Substitutions in a helical minibinder against a Sphingobium lysozyme

The target is a lysozyme from Sphingobium, and the sequence used may represent one domain of the protein. Its site combines a helical stretch bearing M137, M140, A144, W147, R148 and R151 with a neighbouring surface formed by M114, V121, L126, Y129 and P135.

That paragraph's residues belong to the target sequence: MTRITINGTPKTLEDWELGSGVAAQTIKDRYLLGYVGDILLISKREWRLMDELADAEPKDDYEKAIRKMIKAEIPQFRFDIIVELCRDIGLGVFKPSALRRNLSRGNQRSAVLMTTMNEPVEGGLLSFYGPKDKPRMSWMKDRADQWRRWRTPLDK

The starting binder has 68 residues and this sequence: SRKEFYDRLFKRFLRLYDRAMREAERRRRAAERSGDARAARAFDQIEKALDFLLVKVHYLYRQLRRRA

Computed backbone of the complex, before any changes:
Amino acid sequence: MTRITINGTPKTLEDWELGSGVAAQTIKDRYLLGYVGDILLISKREWRLMDELADAEPKDDYEKAIRKMIKAEIPQFRFDIIVELCRDIGLGVFKPSALRRNLSRGNQRSAVLMTTMNEPVEGGLLSFYGPKDKPRMSWMKDRADQWRRWRTPLDK
Amino acid sequence: SRKEFYDRLFKRFLRLYDRAMREAERRRRAAERSGDARAARAFDQIEKALDFLLVKVHYLYRQLRRRA
Repeated sequence: MTRITINGTPKTLEDWELGSGVAAQTIKDRYLLGYVGDILLISKREWRLMDELADAEPKDDYEKAIRKMIKAEIPQFRFDIIVELCRDIGLGVFKPSALRRNLSRGNQRSAVLMTTMNEPVEGGLLSFYGPKDKPRMSWMKDRADQWRRWRTPLDK
Repeated sequence: SRKEFYDRLFKRFLRLYDRAMREAERRRRAAERSGDARAARAFDQIEKALDFLLVKVHYLYRQLRRRA
């Protein structure tokens, strides 16, 4: 039975549905998009009010190339993070990456944290620690900043 | 297996990280509502430090798992 932890409490998706009134599949879909915390349990109406999650609009030829590599919808703020990452790692590293593949499958949580629920770690956003897999403090700090922005919808 | 052990250990870390991060966010927002800018900045720095710790722990976990 798959459990997810929200605010430190682990429960099955069914138990979260019972307590929140939000369908288990909806909670699962949000979790797979990489959201954490109370936002997993908000109503569909409240979720739709966050419509700033519209598809990314690339600004130049470099960004257009990245957008074509991601075969699924991605909100603008997360796309901007991928563009930032690509300036570090290059398109040659991004194109064959597990990150790109998981983004194209629509699984933004696995693309970032490296894992689906209860599955082994795969490569993801946090796995880019430095050039040629050699850890670099500045890269790790950049990944942490990107992860914080990734999991936090744009606030007003 | 050793890989399974490291996976369980990292998942436990993620649960603790989630708890600490949510508490820091809650305290930061409370400080912002009360106009306590110094406290709000302090909790913001704690949140940033927790995220940096997450990346470092993730790196260590990946090294240990790869070698297992």

All structures and effects described here are computed, not measured by experiment. The binder meets the site mainly through its second helix, with some contacts from the first. Each trial edits the current lead, the best design so far, and is compared with it. Edits always refer to binder residues.

In trial 1, E25T with Y59H leaves a much weaker predicted binder. The variant has no reliable pose, so only the original contacts can inform the result. E25, in the first helix, forms a salt bridge with target R151, and Y59, in the second, rests against target Y129, P135 and M140. Threonine removes the charge and histidine offers a smaller, more polar ring, so either could be responsible.

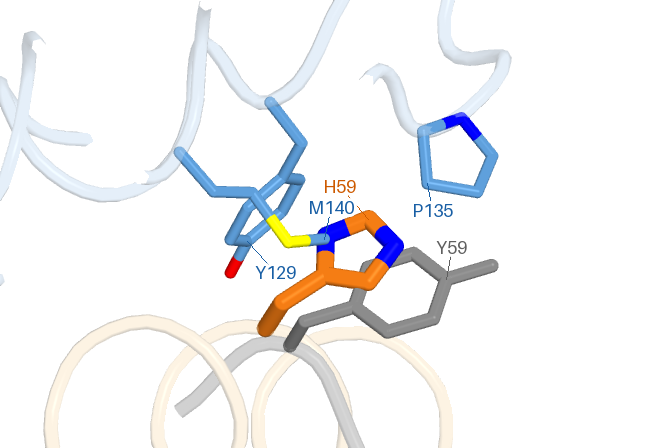
Y59H overlaid on the lead's pose near target Y129, P135 and M140, with the old side chain gray, the new one orange and target residues blue. In every panel, a dashed line is a polar contact in that particular model; the text counts only contacts that most of the models share.

In trial 2, introducing D44M and F52Q produces a large loss in predicted binding. In the lead, these second-helix positions provide a salt bridge to target R148 and nonpolar contact with target M137, M140 and K141, respectively. The variant cannot be placed with confidence. Methionine cannot keep the charge pair, and a polar amide is probably a poor partner for the target's methionines.

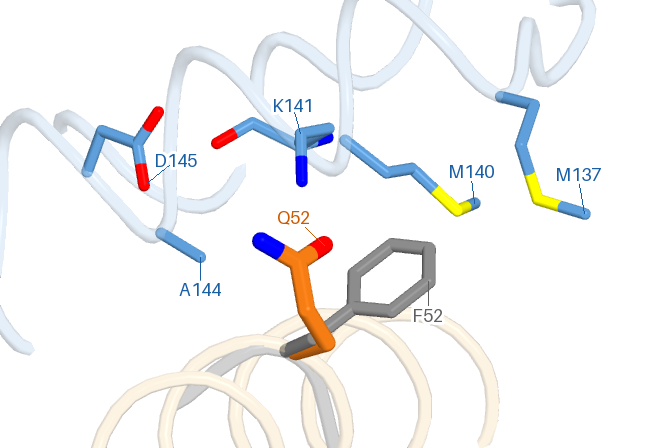
F52Q overlaid on the lead's pose near target M137, M140 and K141.

In trial 3, the R22E and D44N variant's computed affinity is about level with the lead's. R22, in the first helix, touches target N7, and glutamate keeps that contact while adding hydrogen bonds to the backbone of N7 and G8. N44 replaces the salt bridge to target R148 with a hydrogen bond. The charge at 44 thus appears dispensable, unless the new bonds at 22 offset its loss. Neither edit is kept.

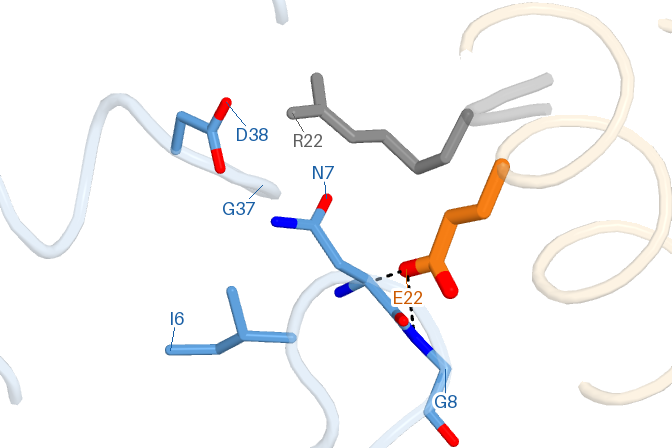
R22E near target N7 and G8.

In trial 4, D51Y alone yields a weaker predicted binder. D51, in the second helix, lies against target A144 and pairs with target R151. Tyrosine removes the negative charge and adds considerable bulk. No dependable pose emerges, but the result suggests that a small acid suits this position.

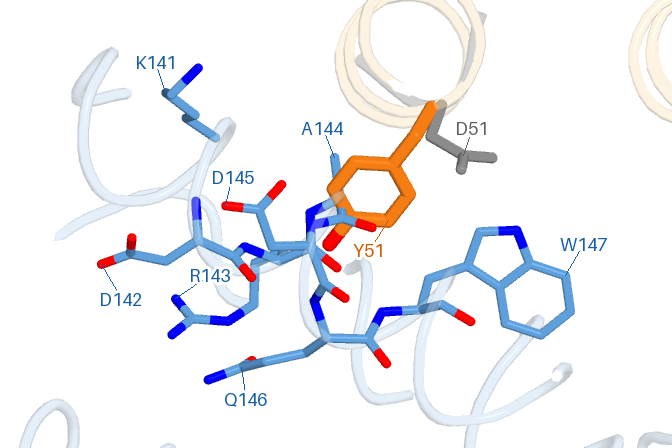
D51Y overlaid on the lead's pose near target R143, A144 and W147.

In trial 5, D51G with Y59F produces a loss in modelled binding, again with an uncertain pose. Glycine gives up the salt bridge to target R151 and tends to destabilize helices. Phenylalanine retains a ring for the patch around target P135 but lacks the hydroxyl. The two effects cannot be separated.

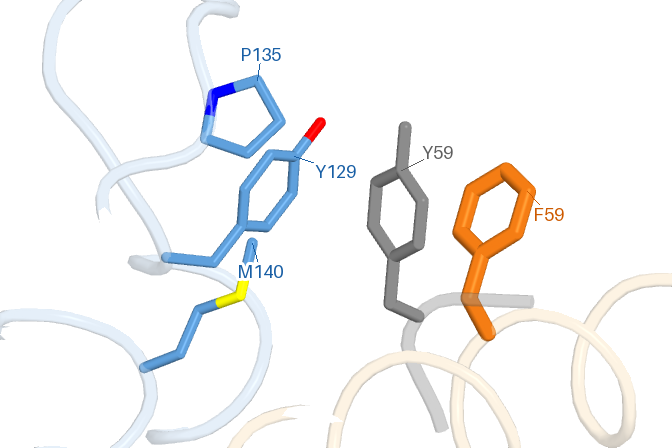
Y59F near target Y129, P135 and M140.

In trial 6, predicted affinity falls far below the lead's with D44S and D51I. The original aspartates pair with target R148 and R151, and neither replacement is charged. The variant's position on the target is unresolved. Removing both acids from a surface facing arginines is a plausible cause, consistent with the earlier results at 51.

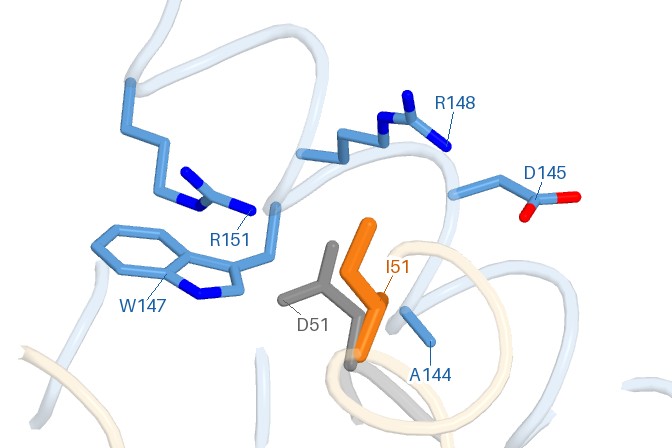
D51I overlaid on the lead's pose near target A144, W147, R148 and R151.

In trial 7, R15K with R65F leaves a predicted binder about as good as the lead. Position 15, in the first helix, makes no lasting target contact with either side chain. Near the end of the second helix, R65 only grazes target P120, whereas F65 rests on target V121. Elsewhere, binder R62 gains a hydrogen bond to target Y129 while H58 loses one. These shifts seem to balance, and the edits are not retained.

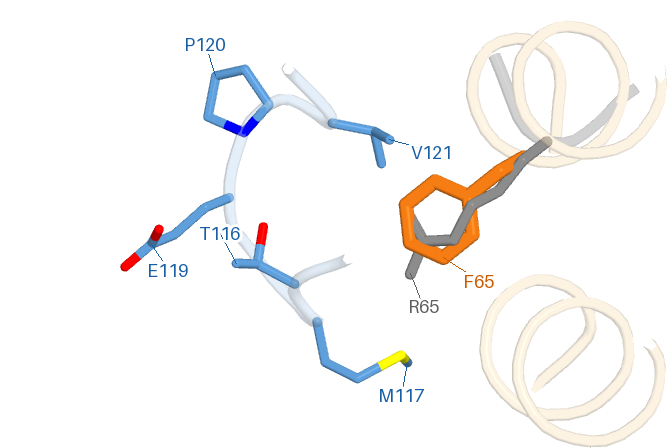
R65F near target P120 and V121.

In trial 8, E47Q with H58K produces a steep drop in predicted binding. Both lie in the second helix, where E47 forms a salt bridge with target R148, and H58 sits among target M114, L126, S127 and Y129, hydrogen bonding to the last. The variant gives no trustworthy pose. Loss of the acid could contribute, as could a long, charged lysine in a largely nonpolar setting.

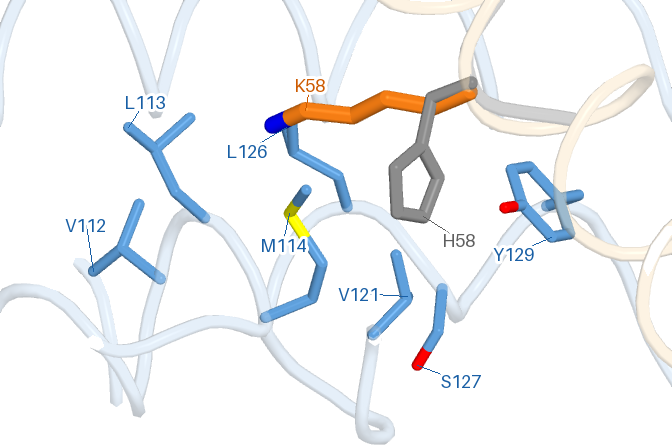
H58K overlaid on the lead's pose near target M114, L126, S127 and Y129.

In trial 9, the H58M variant's computed affinity declines sharply, and its pose is likewise undetermined. Methionine gives up the ring and its hydrogen bonding to target Y129. Because this edit stands alone, it shows that nonpolar character is not sufficient at 58. A long, flexible side chain may fit the space poorly.

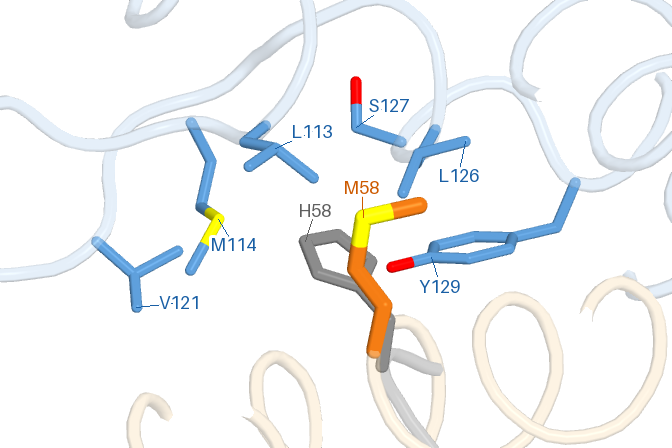
H58M overlaid on the lead's pose near target M114, L126, S127 and Y129.

In trial 10, K48W with Y59V gives a much weaker predicted binder. K48, in the second helix, lies against target R148 despite their like charges. Tryptophan would remove that repulsion but is far bulkier, and valine probably cannot span the surface that Y59 covers. Without a credible pose, the loss cannot be assigned to either.

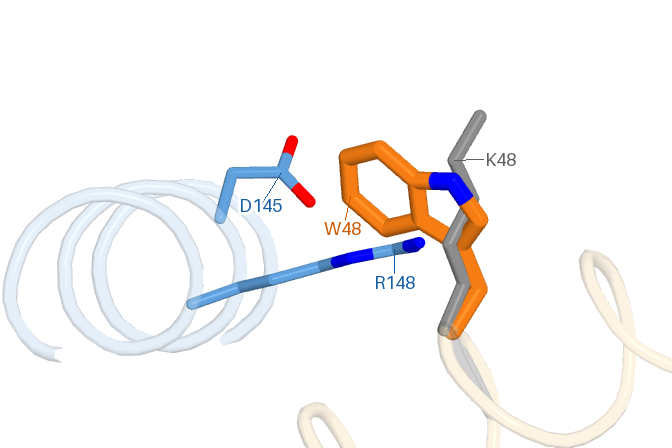
K48W overlaid on the lead's pose near target D145 and R148.

In trial 11, Y59A by itself produces a large loss in modelled binding and no settled pose. A methyl group is unlikely to replace the ring's contact with target Y129, P135 and M140. This edit isolates the importance of Y59, which may also have contributed to the losses in the paired trials at this position.

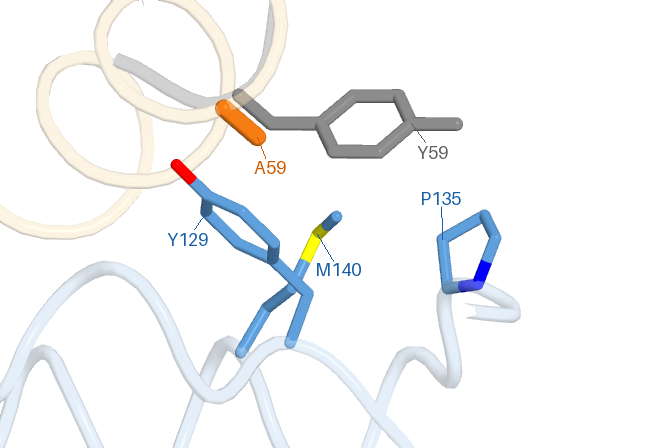
Y59A overlaid on the lead's pose near target Y129, P135 and M140.

In trial 12, predicted affinity improves with K56Q, and the variant becomes the current lead. Both lysine and glutamine at this second-helix position only brush target M140, and binder H58 loses its contact with target M114. The contacts therefore do not explain the gain. Removing a positive charge near a basic site is one possible reason.

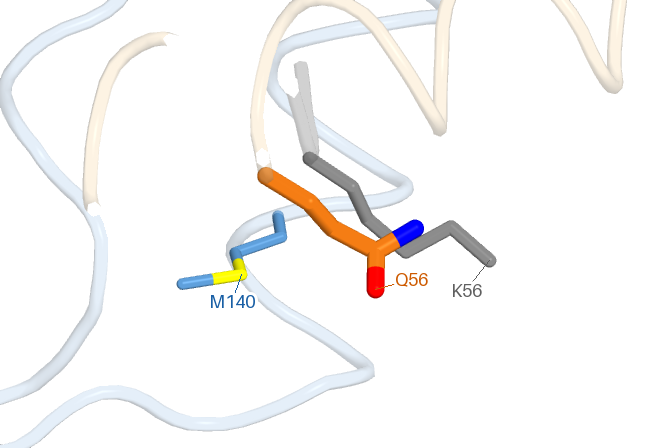
K56Q near target M140.

In trial 13, M21L with F52L makes a stronger predicted binder, and both edits are carried forward. M21, in the first helix, has only marginal contact with target R151 in the current lead, whereas L21 packs against it. L52 keeps the phenylalanine's contacts with target M137, M140 and K141, so this patch does not appear to require an aromatic ring. Either edit could account for the gain.

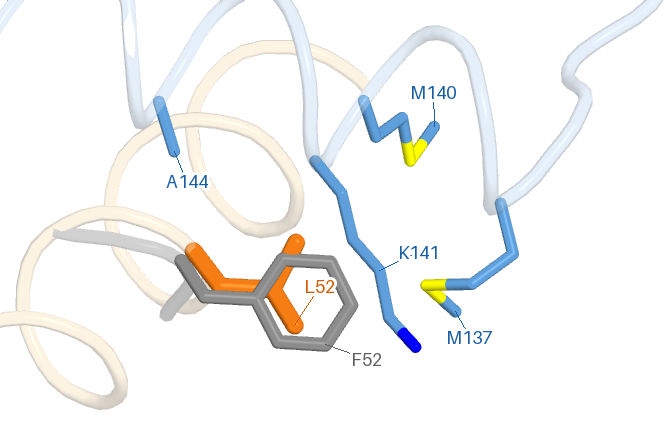
F52L near target M137, M140 and K141.

In trial 14, L21I with H58V produces a gain in computed binding and supplies a new lead. I21 remains against target R151. H58 had contacted target S127 and Y129, and V58 gives up the hydrogen bond to Y129 but packs against M114, L126 and Y129. Binder R62 now reaches target S127 and Y129, while E25 loses its salt bridge to target R151 and approaches the like-charged D155. Given the methionine and lysine results, position 58 may prefer a compact side chain, although the background has changed and valine is not tested alone.

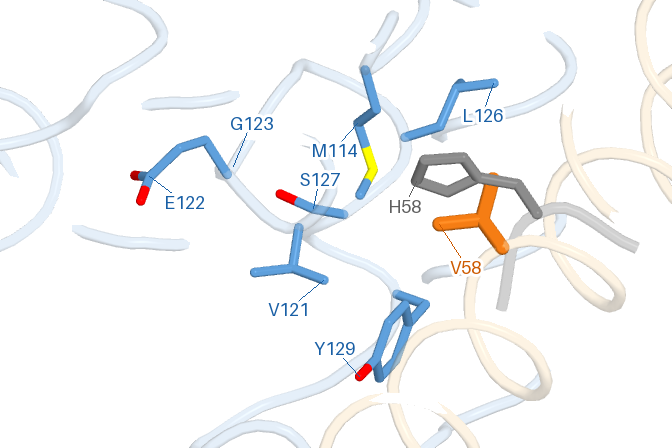
H58V near target M114, L126, S127 and Y129.

In trial 15, the D51Y and R66K variant's predicted affinity declines relative to the lead. At the end of the second helix, K66 preserves the arginine's salt bridge to target D133. Y51 keeps contact with target A144 and W147 and extends over R148 and R151, but the salt bridge to R151 becomes a hydrogen bond. Binder Y17 also loses its hydrogen bond to W147. Together with trial 4, this suggests that broader packing does not compensate for the acid at 51.

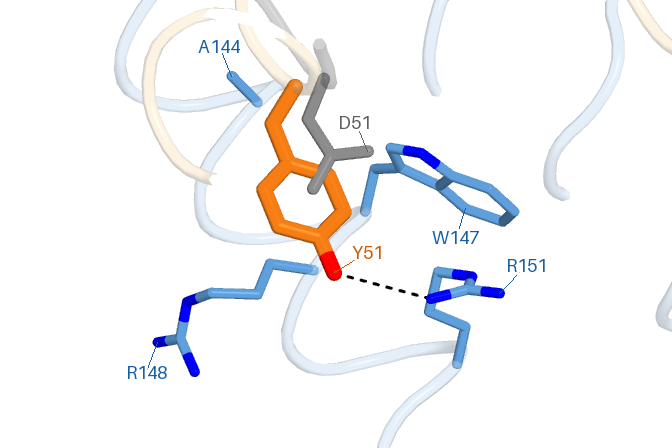
D51Y near target A144, W147, R148 and R151.

In trial 16, Q56F leaves predicted binding essentially unchanged. Phenylalanine packs against target M140, which glutamine only skims, but binder Y59 loses its own contact with that methionine. One contact appears to be traded for another, and Q56 is retained.

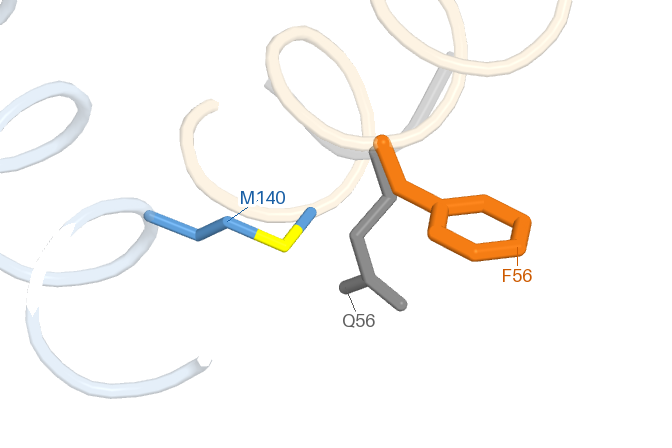
Q56F near target M140.

The best design overall is the lead from trial 14, which carries M21I, F52L, K56Q and H58V relative to the start. It has a confidently modelled interface and is predicted to bind far better than the starting design.

Its sequence is: SRKEFYDRLFKRFLRLYDRAIREAERRRRAAERSGDARAARAFDQIEKALDLLLVQVVYLYRQLRRRA

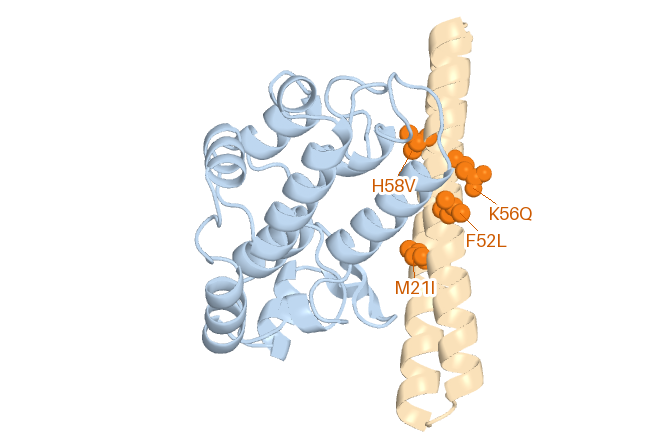
The final complex, with the target pale blue, the binder pale orange and side chains that differ from the start shown as orange spheres.

The predictions favor a binder whose second helix presents nonpolar side chains to the target's methionine and leucine surfaces and acids to its arginines. L52 covers target M137 and M140, compact V58 fits among M114, L126 and Y129, and Y59 lies across Y129, P135 and M140. Binder L54 and V55, which are not varied, fill the space between. D51 pairs with target R151, and D44 and E47 pair with R148, although asparagine appears tolerable at 44. At the margins, binder I21 packs against target R151, Y17 hydrogen bonds to W147, R62 and R66 pair with D133, and a neutral residue is favored over lysine at 56.

The predictions disfavor removing the acid at 51, shrinking Y59 and placing a long, flexible side chain at 58. A polar residue at 52 is also suspect, on the evidence of a paired edit. Added aromatic contact at 56 or 65 brings no evident predicted benefit.